Researcher: The target is a BrnT family toxin: MKSFKIQYDKSKNAANKLKHKGISLAEAEPVFHDECALTLEDNDHDEQRWITLGLDAKGRVLAVAYSYREANVVRIISARLATPSERRAYFQEA

The starting antibody Fv is: VH: QVQLVQSGAEVKKPGASVKVSCKASGYTFTDYTMNWVRQAPGQGLEWMGEIRADDGITYYDEKFQGRVTMTRDTSISTAYMELSRLRSDDTAVYYCARSTLWSTNSFEYWGQGTTVTVSS VL: DIQMTQSPSFLSASVGDRVTITCRASQWLFNYLAWYQQKPEKAPKRLIYKAKSLQSGVPSRFSGSGSGTEFTLTISSLQPEDFATYYCQQGLKYPYTFGQGTKLEIK

Predicted starting complex, target first:
Amino acid sequence: MKSFKIQYDKSKNAANKLKHKGISLAEAEPVFHDECALTLEDNDHDEQRWITLGLDAKGRVLAVAYSYREANVVRIISARLATPSERRAYFQEA
Amino acid sequence: QVQLVQSGAEVKKPGASVKVSCKASGYTFTDYTMNWVRQAPGQGLEWMGEIRADDGITYYDEKFQGRVTMTRDTSISTAYMELSRLRSDDTAVYYCARSTLWSTNSFEYWGQGTTVTVSS
Amino acid sequence: DIQMTQSPSFLSASVGDRVTITCRASQWLFNYLAWYQQKPEKAPKRLIYKAKSLQSGVPSRFSGSGSGTEFTLTISSLQPEDFATYYCQQGLKYPYTFGQGTKLEIK
């Protein structure tokens, strides 16, 4: 059984914090273990991306953009707080 | 209660087109996505594509190579699937199935199915 | 496309048996997997969503387990009405794909 792996560019943690109210890419990792998470495939880009709504370790609902590098490896692209409408979707579906 | 009611069975010749309708009731039509799934006799389930009811954006399985068109009419809560240039291997039961905009994209509610037979 | 492989394709069992059907995915799905039951000439019926969540109205003898790339549907004590074909389905990546099905027949 393959194990799941999460990657991100550590040099982009500071950039994500500046863009997204102090949230680092590392803080998005718990979202991938949230069994109540919601996911959409986002085809507005040149590469395939997904957006997942889920809880971080602090109980915030984040919207996390990511792509697959390999079948069992995802790379986090960005992380932000969920919008009010995204929060509503998360709690209604959960 | 949620209901999806499909149009009746169709018999078509190769080269023709078929348009199947799916009338939704018991929920706010524009809050959901309508999916189309077909099943050839004795075969498994095959997802064909989806249409988001609110804005009409579609995603199709590439296998149908420009032969499928999915539309909806929000005024009558009805989704449509049209398949053109029919071939004998398009003989199948065609289902509509509702999913949410988020979540697993799995299908709690299904139409009763529409049998489409393509024969000379 | 994500390939979904079910095993076994055929299963013969008796009322009261515990049965297990496995579904493997070619890509990590997290928990974005559903299980369906289909009886002849009927639409599929969703049994399990999010890998483990039981659909309302489905008997508790049905359960789902697994995550990632390997998932299992279990029927703890088979009933006469459970003889059907079962499908897994991934809901992560377009096009959404189903396993080839497992036909469960009476022994």

Where do they meet?

Modeller: Every structure here is computed, and every verdict on binding is a prediction from a modelled interface, not a measurement. H: and L: mark the antibody's heavy and light chains, each numbered sequentially; unprefixed residues are the target's.

CDR-H3 rests H:Trp102 against the strand from Leu38 to Leu40. CDR-L1 sets L:Trp28 and L:Phe30 around Phe4, CDR-L2 reaches Glu35 and Ala37, and CDR-L3 meets Glu41, Trp50 and Tyr68.

Researcher: The first design makes two swaps, L:Tyr32 to Leu and L:Lys93 to Ser. The tyrosine touches and hydrogen-bonds to Thr39, and the lysine lies against Trp50. What happens?

Modeller: Predicted binding is much stronger, and this becomes the baseline. L:Leu32 still touches Thr39, L:Ser93 hydrogen-bonds to Gln48, and H:Ser103 now meets Glu93. Smaller side chains may fit here more easily, though neither swap can be credited alone.

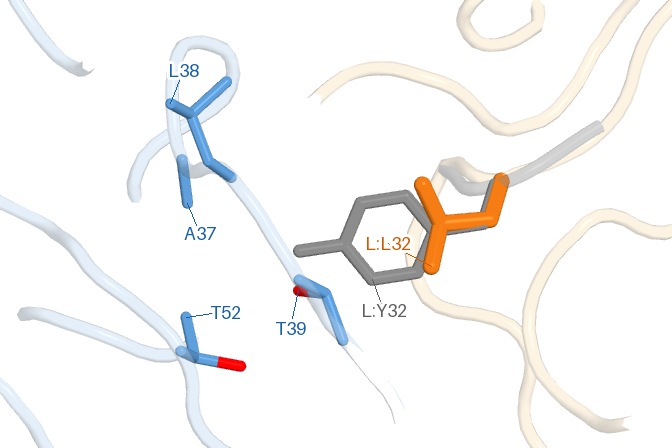
L:Tyr32 to Leu, with the old side chain gray, the new one orange, and target residues Ala37, Leu38, Thr39 and Thr52 blue. Each close-up shows one of several predicted models, with close polar atoms joined by dashes; the discussion ignores those that don't recur across predictions.

Researcher: What about L:Lys50 to Leu with L:Ser93 to Lys? L:Lys50 grazes Glu93 and the stretch from Glu35 to Leu38, while the serine bonds to Gln48.

Modeller: The pair is predicted to be very damaging, so the baseline stands. L:Leu50 no longer reaches Glu93, and L:Lys93 trades the Gln48 bond for contact with Trp50. Losing that bond, or a positive charge near two glutamates, could account for it.

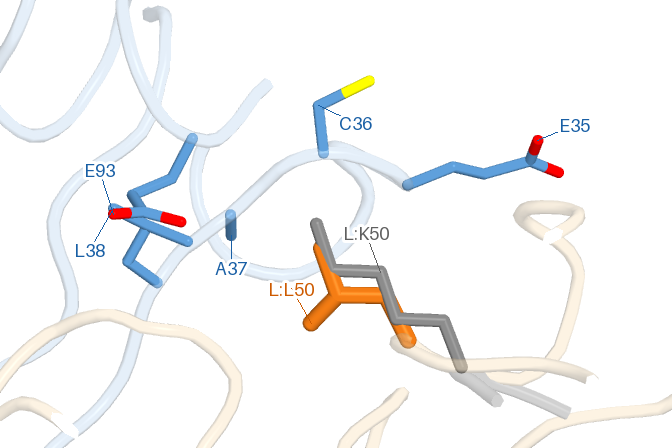
L:Lys50 to Leu beside Glu35, Cys36, Ala37, Leu38 and Glu93.

Researcher: L:Gln27 touches Tyr68, and L:Leu32 touches Thr39. How do L:Gln27 to Tyr and L:Leu32 to Gln fare?

Modeller: Predicted binding is about the same, and neither is kept. L:Tyr27 touches Ala71 as well as Tyr68, and L:Gln32 stays against Thr39. That suggests L:32 need not be hydrophobic.

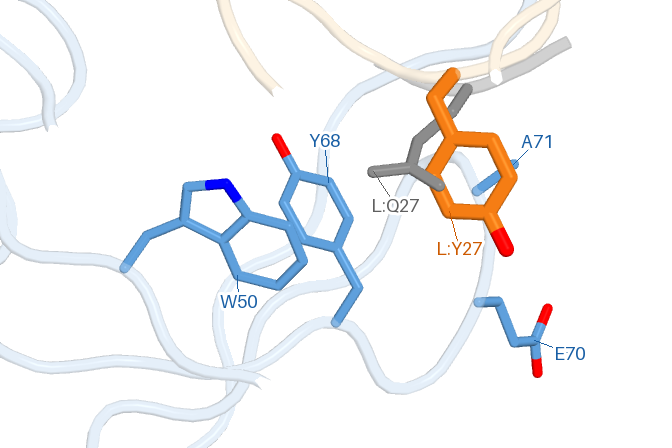
L:Gln27 to Tyr near Trp50, Tyr68, Glu70 and Ala71.

Researcher: Take H:Trp102 to Ser with L:Leu92 to Met. The tryptophan covers Leu38, Leu40, Leu53 and Ala89. L:Leu92 touches Trp50 and Tyr68, and its backbone bonds to Trp50.

Modeller: That design is a poorer predicted binder and is set aside. H:Ser102 hydrogen-bonds to Glu93 but leaves the leucine patch, while L:Met92 keeps the old contacts and adds Thr39 and Tyr66. Uncovering the hydrophobic patch probably costs more than those additions return.

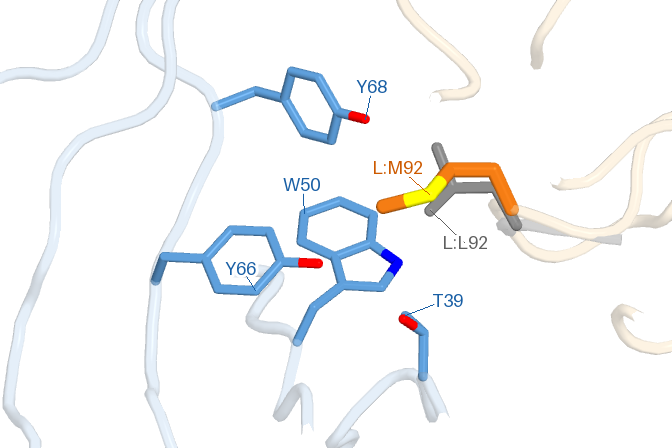
L:Leu92 to Met among Thr39, Trp50, Tyr66 and Tyr68.

Researcher: And H:Trp102 to Tyr, on that same patch, together with L:Ser93 to Arg, at the Gln48 bond?

Modeller: Predicted binding is much weaker, so both are dropped. H:Tyr102 touches the same residues as the tryptophan, and L:Arg93 bonds to Gln48 and leans on Trp50, so their contacts hardly explain it. The smaller ring may cover less surface, or a long, positive side chain may suit L:93 poorly.

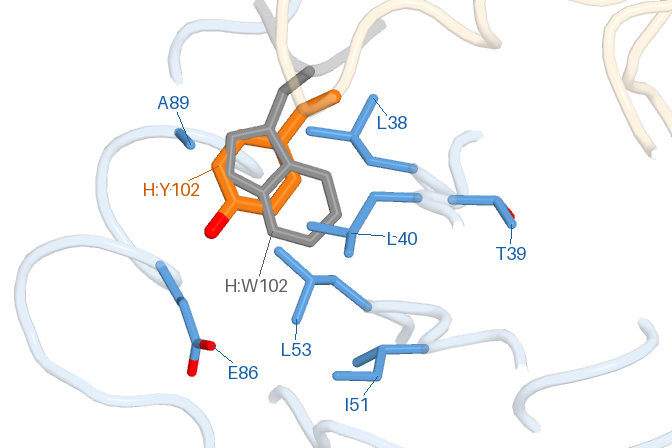
H:Trp102 to Tyr with Leu38, Leu40, Leu53 and Ala89.

Researcher: Next come L:Trp28 to Ser and L:Phe30 to Ile. The tryptophan touches Phe4 and Asn72, with backbone bonds to Tyr68 and Ala71. L:Phe30 sits among Phe4, Phe32 and Tyr66.

Modeller: This is a far poorer predicted binder, and the baseline holds. The antibody cannot be placed reliably on the target, so the new contacts are unknown. Removing both rings plausibly deprives CDR-L1 of its fit against an aromatic surface.

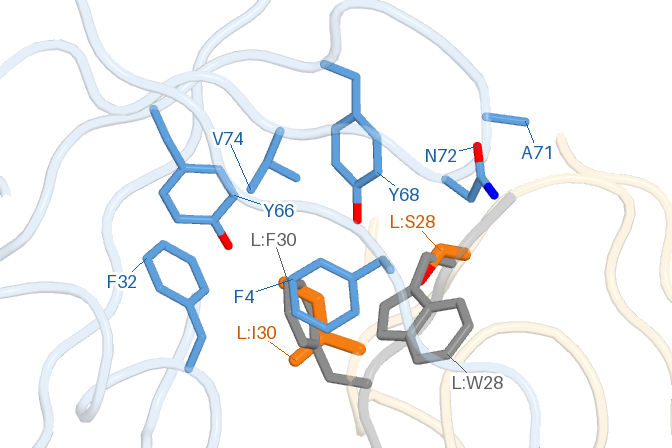
L:Trp28 to Ser and L:Phe30 to Ile, shown with Phe4, Phe32, Tyr66, Tyr68, Ala71 and Asn72.

Researcher: What of L:Leu32 to Asn and L:Tyr94 to Arg? The leucine meets Thr39; the tyrosine lies against Glu41 and bonds to it through its own backbone.

Modeller: Together they are predicted to be advantageous, giving a new baseline. L:Asn32 still meets Thr39, while L:Arg94 keeps the backbone bond and adds a salt bridge to Glu41. Pairing opposite charges is a likely contributor, although CDR-L1 also gains contacts with Lys2, Ala37 and Val74.

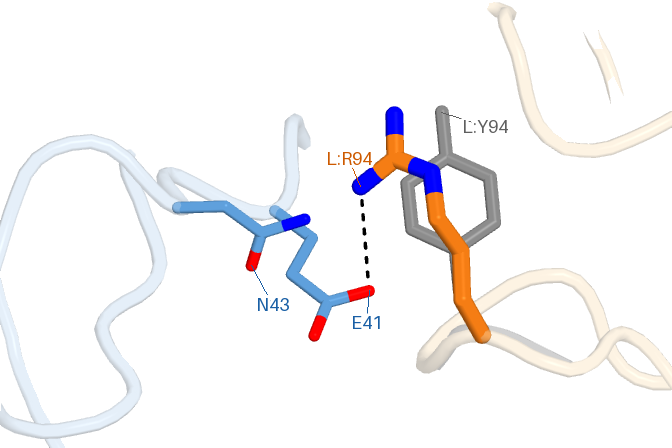
L:Tyr94 to Arg beside Glu41 and Asn43.

Researcher: H:Asn105 only brushes Thr39, and L:Leu92 rests on Trp50 and Tyr68. What follows from H:Asn105 to Tyr with L:Leu92 to Phe?

Modeller: Much weaker predicted binding, so neither stays. H:Tyr105 finds no lasting partner on the target. L:Phe92 adds Thr39, but L:Gln27 loses Ala71 and L:Trp28 loses Asn72. Extra bulk at either site may nudge the loops out of place.

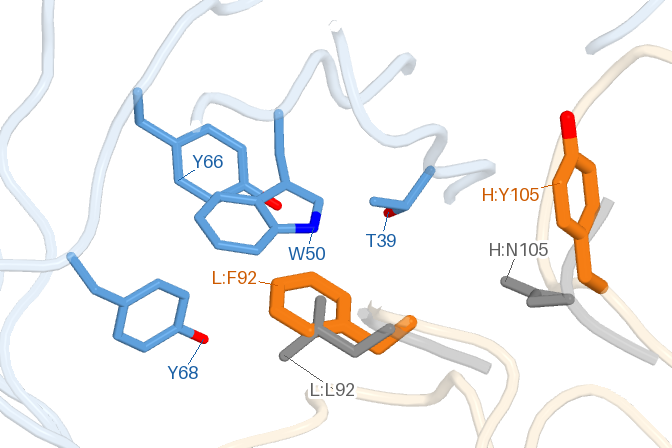
L:Leu92 to Phe and H:Asn105 to Tyr, with Thr39, Trp50, Tyr66 and Tyr68.

Researcher: Consider H:Tyr59 to Phe and L:Asn31 to Gly. The tyrosine, in CDR-H2, touches Asn43, and L:Asn31 hydrogen-bonds to the backbone of Glu35 and Ala37.

Modeller: The combination is predicted to be damaging and is not carried forward. H:Phe59 still touches Asn43, but L:Gly31 has no stable contact, and L:Lys52 no longer rests against Glu35. The missing asparagine bonds seem the likelier cause.

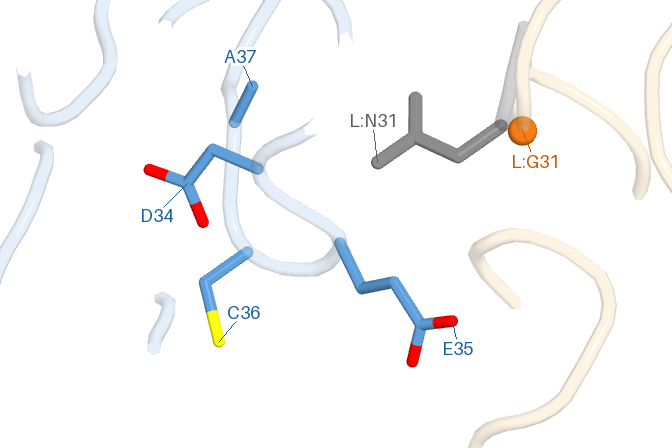
L:Asn31 to Gly beside Asp34, Glu35, Cys36 and Ala37.

Researcher: How about L:Trp28 to Ser with L:Arg94 to Lys? The tryptophan now spans Lys2, Ser3, Phe4 and Asn72, and the arginine pairs with Glu41.

Modeller: Predicted binding is weaker, leaving the baseline in place. Both positions keep their backbone bonds, but L:Ser28 lies against Phe4 alone, and L:Lys94 forms no salt bridge despite its charge. Either loss could matter; arginine's longer reach and broad tip may suit Glu41 better.

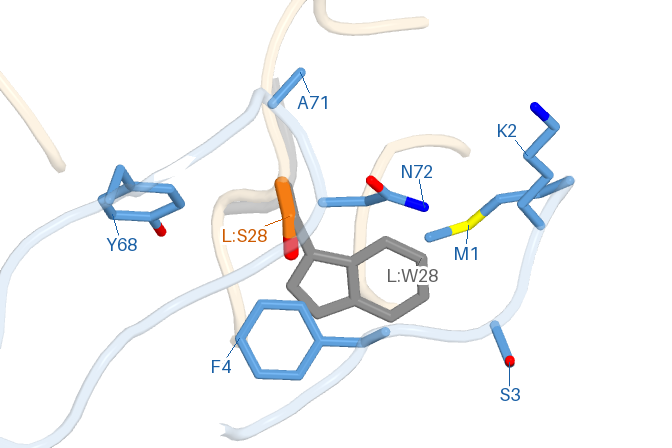
L:Trp28 to Ser with Met1 through Phe4, Tyr68, Ala71 and Asn72.

Researcher: In CDR-H3, H:Asn105 grazes Thr39 and H:Ser106 has no consistent target contact. What do H:Asn105 to Gly and H:Ser106 to Ile do?

Modeller: They make a better predicted binder, which becomes the baseline. Neither new residue settles against the target, but their neighbours do. H:Ser103 forms a backbone-to-backbone bond with Thr39, and H:Thr104 touches Leu38 and bonds to the Thr39 backbone, while H:Trp102 gives up Ala89. The swaps probably reshape the loop so it can lie along that strand.

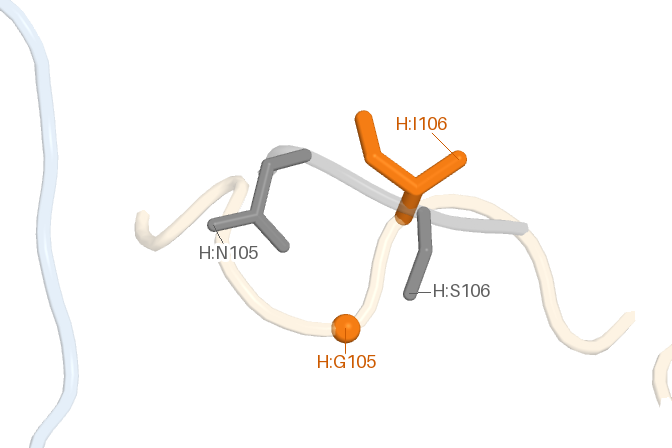
H:Asn105 to Gly and H:Ser106 to Ile, with the old binder overlaid on the new pose and no target residue near enough to draw.

Researcher: And H:Leu101 to Met with L:Gln27 to Tyr? The leucine just reaches Leu40, and the glutamine touches Tyr68 and Ala71.

Modeller: These are predicted to be tolerated, with no clear gain, so the baseline stays. H:Met101 sits more fully against Leu40, and L:Tyr27 keeps the glutamine's partners. Both positions may be too peripheral to matter much.

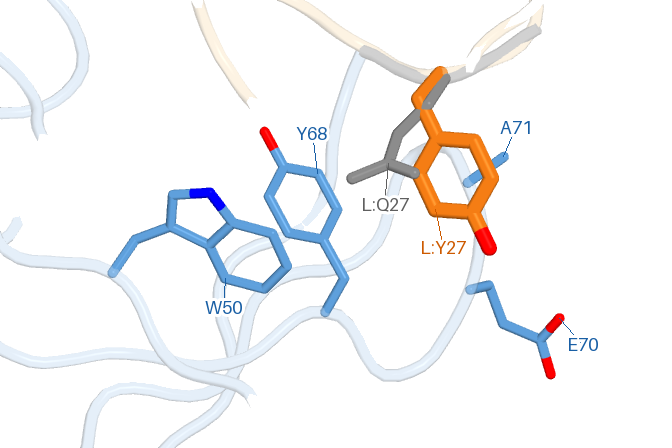
L:Gln27 to Tyr alongside Trp50, Tyr68, Glu70 and Ala71.

Researcher: From those same contacts, what about H:Leu101 to Val and L:Gln27 to Asp?

Modeller: Predicted binding is essentially unchanged, and neither is adopted. H:Val101 touches Leu40, while L:Asp27 keeps Ala71 but loses Tyr68. With amide, aromatic and acidic side chains faring alike, L:27 looks permissive.

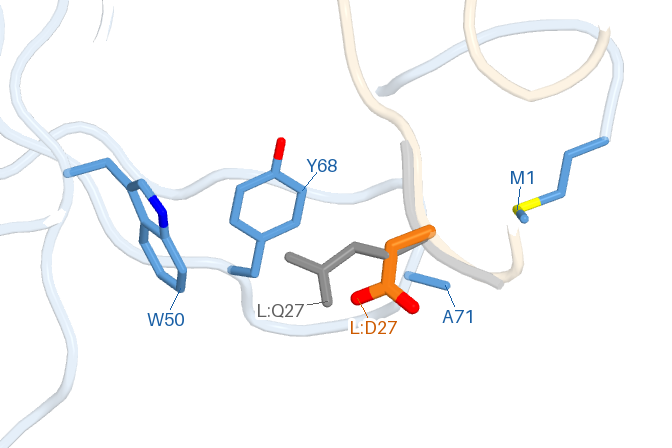
L:Gln27 to Asp near Met1, Trp50, Tyr68 and Ala71.

Researcher: Another design combines L:Trp28 to Asp and L:Asn32 to Tyr. The tryptophan covers Met1 through Phe4 plus Asn72, and the asparagine skims Thr39.

Modeller: It is a much poorer predicted binder and is discarded. L:Asp28 retains the backbone bonds but rests only on Phe4. L:Tyr32 lies against Thr39, while L:Phe30 loses Val74 and L:Asn31 loses its Ala37 bond. Reduced coverage of the target's N-terminus may combine with crowding at L:32.

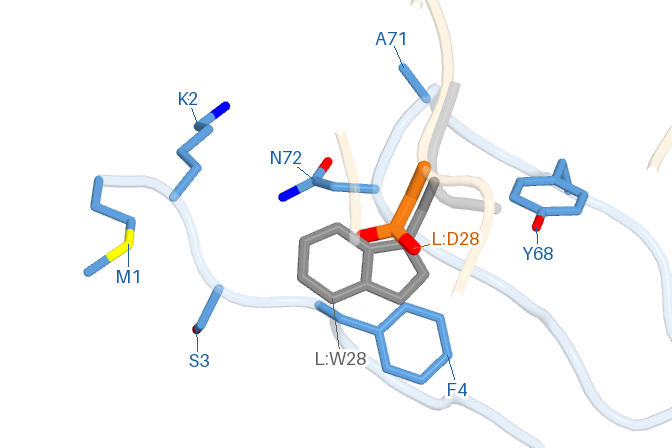
L:Trp28 to Asp with Met1 through Phe4, Tyr68, Ala71 and Asn72.

Researcher: H:Ser103 bonds backbone to backbone with Thr39, and L:Lys52 forms a salt bridge with Glu35. How do H:Ser103 to Gly and L:Lys52 to Arg compare?

Modeller: Predicted binding is about level, so the baseline is retained. H:Gly103 keeps the bond, which needs no side chain, and L:Arg52 keeps the salt bridge. Each apparently preserves what its position contributes.

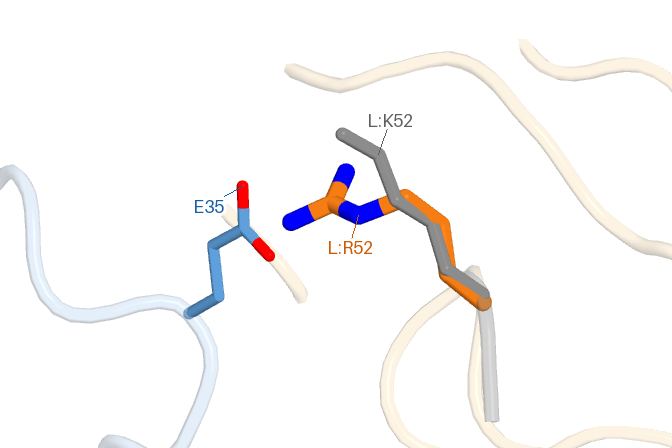
L:Lys52 to Arg beside Glu35.

Researcher: What about H:Ser103 to Asp with L:Asn32 to Arg? Both old residues meet Thr39, the serine through its backbone bond and the asparagine only lightly.

Modeller: That pair is predicted to be damaging and is left out. H:Asp103 touches Leu38 but loses the bond and sits near the negative Glu93. L:Arg32 lies against Thr39, and H:Thr104 loses its hold on the strand. Charge repulsion, arginine's bulk, or both may displace CDR-H3.

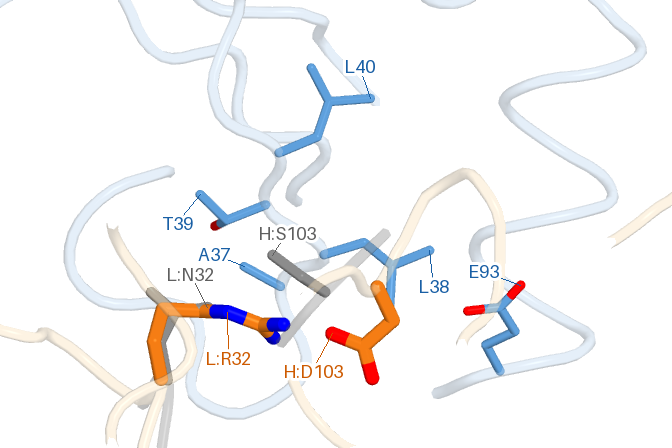
H:Ser103 to Asp and L:Asn32 to Arg, with Ala37 through Leu40 and Glu93.

Researcher: Now take H:Thr104 to Pro and L:Trp28 to Ser. The threonine touches Leu38 and bonds to Thr39, and the tryptophan covers the target's N-terminus and Asn72.

Modeller: Predicted binding is weaker, and the baseline remains. H:Pro104 touches Leu40 instead, and neither it nor H:Ser103 bonds to Thr39. L:Ser28 keeps its backbone bonds but otherwise meets only Phe4. Losses in both loops may contribute.

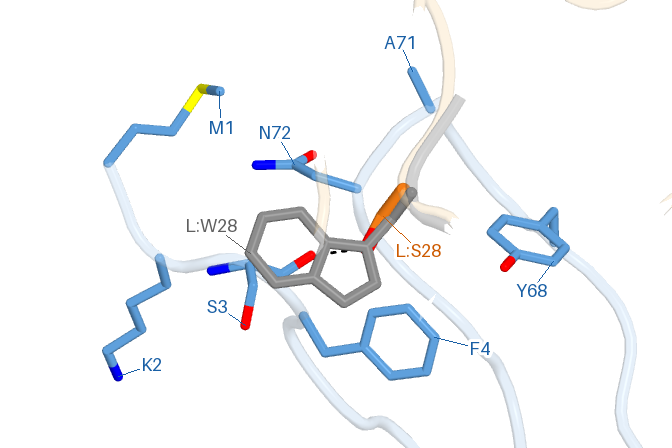
L:Trp28 to Ser near Met1 through Phe4, Tyr68, Ala71 and Asn72.

Researcher: And L:Trp28 to Glu with L:Phe30 to Tyr? The tryptophan has those same partners, and L:Phe30 nestles among Phe4, Phe32 and Val74.

Modeller: The swaps are predicted to be severely damaging, so neither is kept. L:Glu28 touches Phe4 and Tyr68 but loses Met1 through Ser3 and Asn72. L:Tyr30 keeps Phe32, exchanges Phe4 and Val74 for Tyr66, and hydrogen-bonds to Thr39, while CDR-H3 loses contacts on that strand. Added polarity probably fits this largely hydrophobic surface badly.

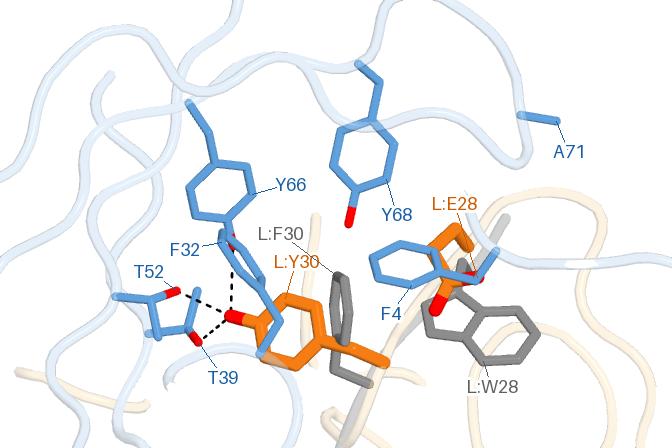
L:Trp28 to Glu and L:Phe30 to Tyr among Phe4, Phe32, Thr39, Tyr66 and Tyr68.

Researcher: Which design comes out best overall?

Modeller: The one carrying L:Tyr32 to Asn, L:Lys93 to Ser, L:Tyr94 to Arg, H:Asn105 to Gly and H:Ser106 to Ile. Its interface is modelled with confidence, and its predicted binding is much stronger than the starting design's.

Its sequence is: VH: QVQLVQSGAEVKKPGASVKVSCKASGYTFTDYTMNWVRQAPGQGLEWMGEIRADDGITYYDEKFQGRVTMTRDTSISTAYMELSRLRSDDTAVYYCARSTLWSTGIFEYWGQGTTVTVSS VL: DIQMTQSPSFLSASVGDRVTITCRASQWLFNNLAWYQQKPEKAPKRLIYKAKSLQSGVPSRFSGSGSGTEFTLTISSLQPEDFATYYCQQGLSRPYTFGQGTKLEIK

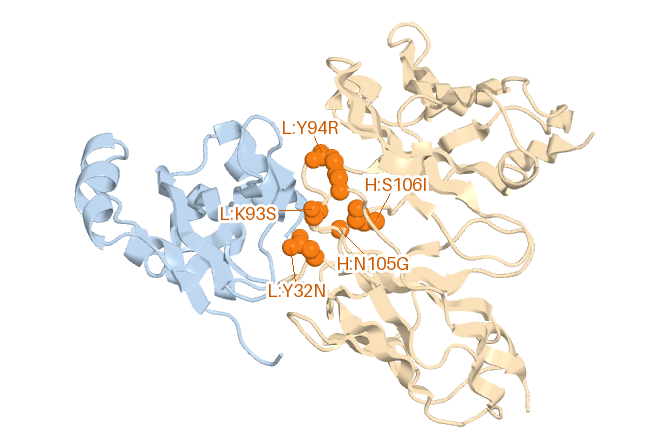
The whole complex, with the target pale blue, the binder pale orange, and side chains that differ from the start as orange spheres.

Researcher: So what does this target want from a binder?

Modeller: The swaps come in pairs, so single-position preferences are inferences. The predictions favor large, hydrophobic aromatics on two patches: H:Trp102 on Leu38, Leu40 and Leu53, and L:Trp28 with L:Phe30 around Phe4.

Around these, they favor well-matched polar groups: asparagine at L:31 for the backbone of Glu35 and Ala37, serine at L:93 for Gln48, arginine at L:94 for Glu41, and lysine or arginine at L:52 for Glu35. They also favor keeping L:Lys50 and L:Leu92, a medium-sized neutral residue at L:32, and H:Gly105 with H:Ile106, which appear to let CDR-H3 bond to the Thr39 backbone. L:27 and H:101 leave room for variation.

They argue against shrinking the aromatic anchors or making them polar, long positive side chains at L:93, and bulky rings at L:32, L:92 or H:105. An acid at H:103 near Glu93 and proline at H:104 also look best avoided.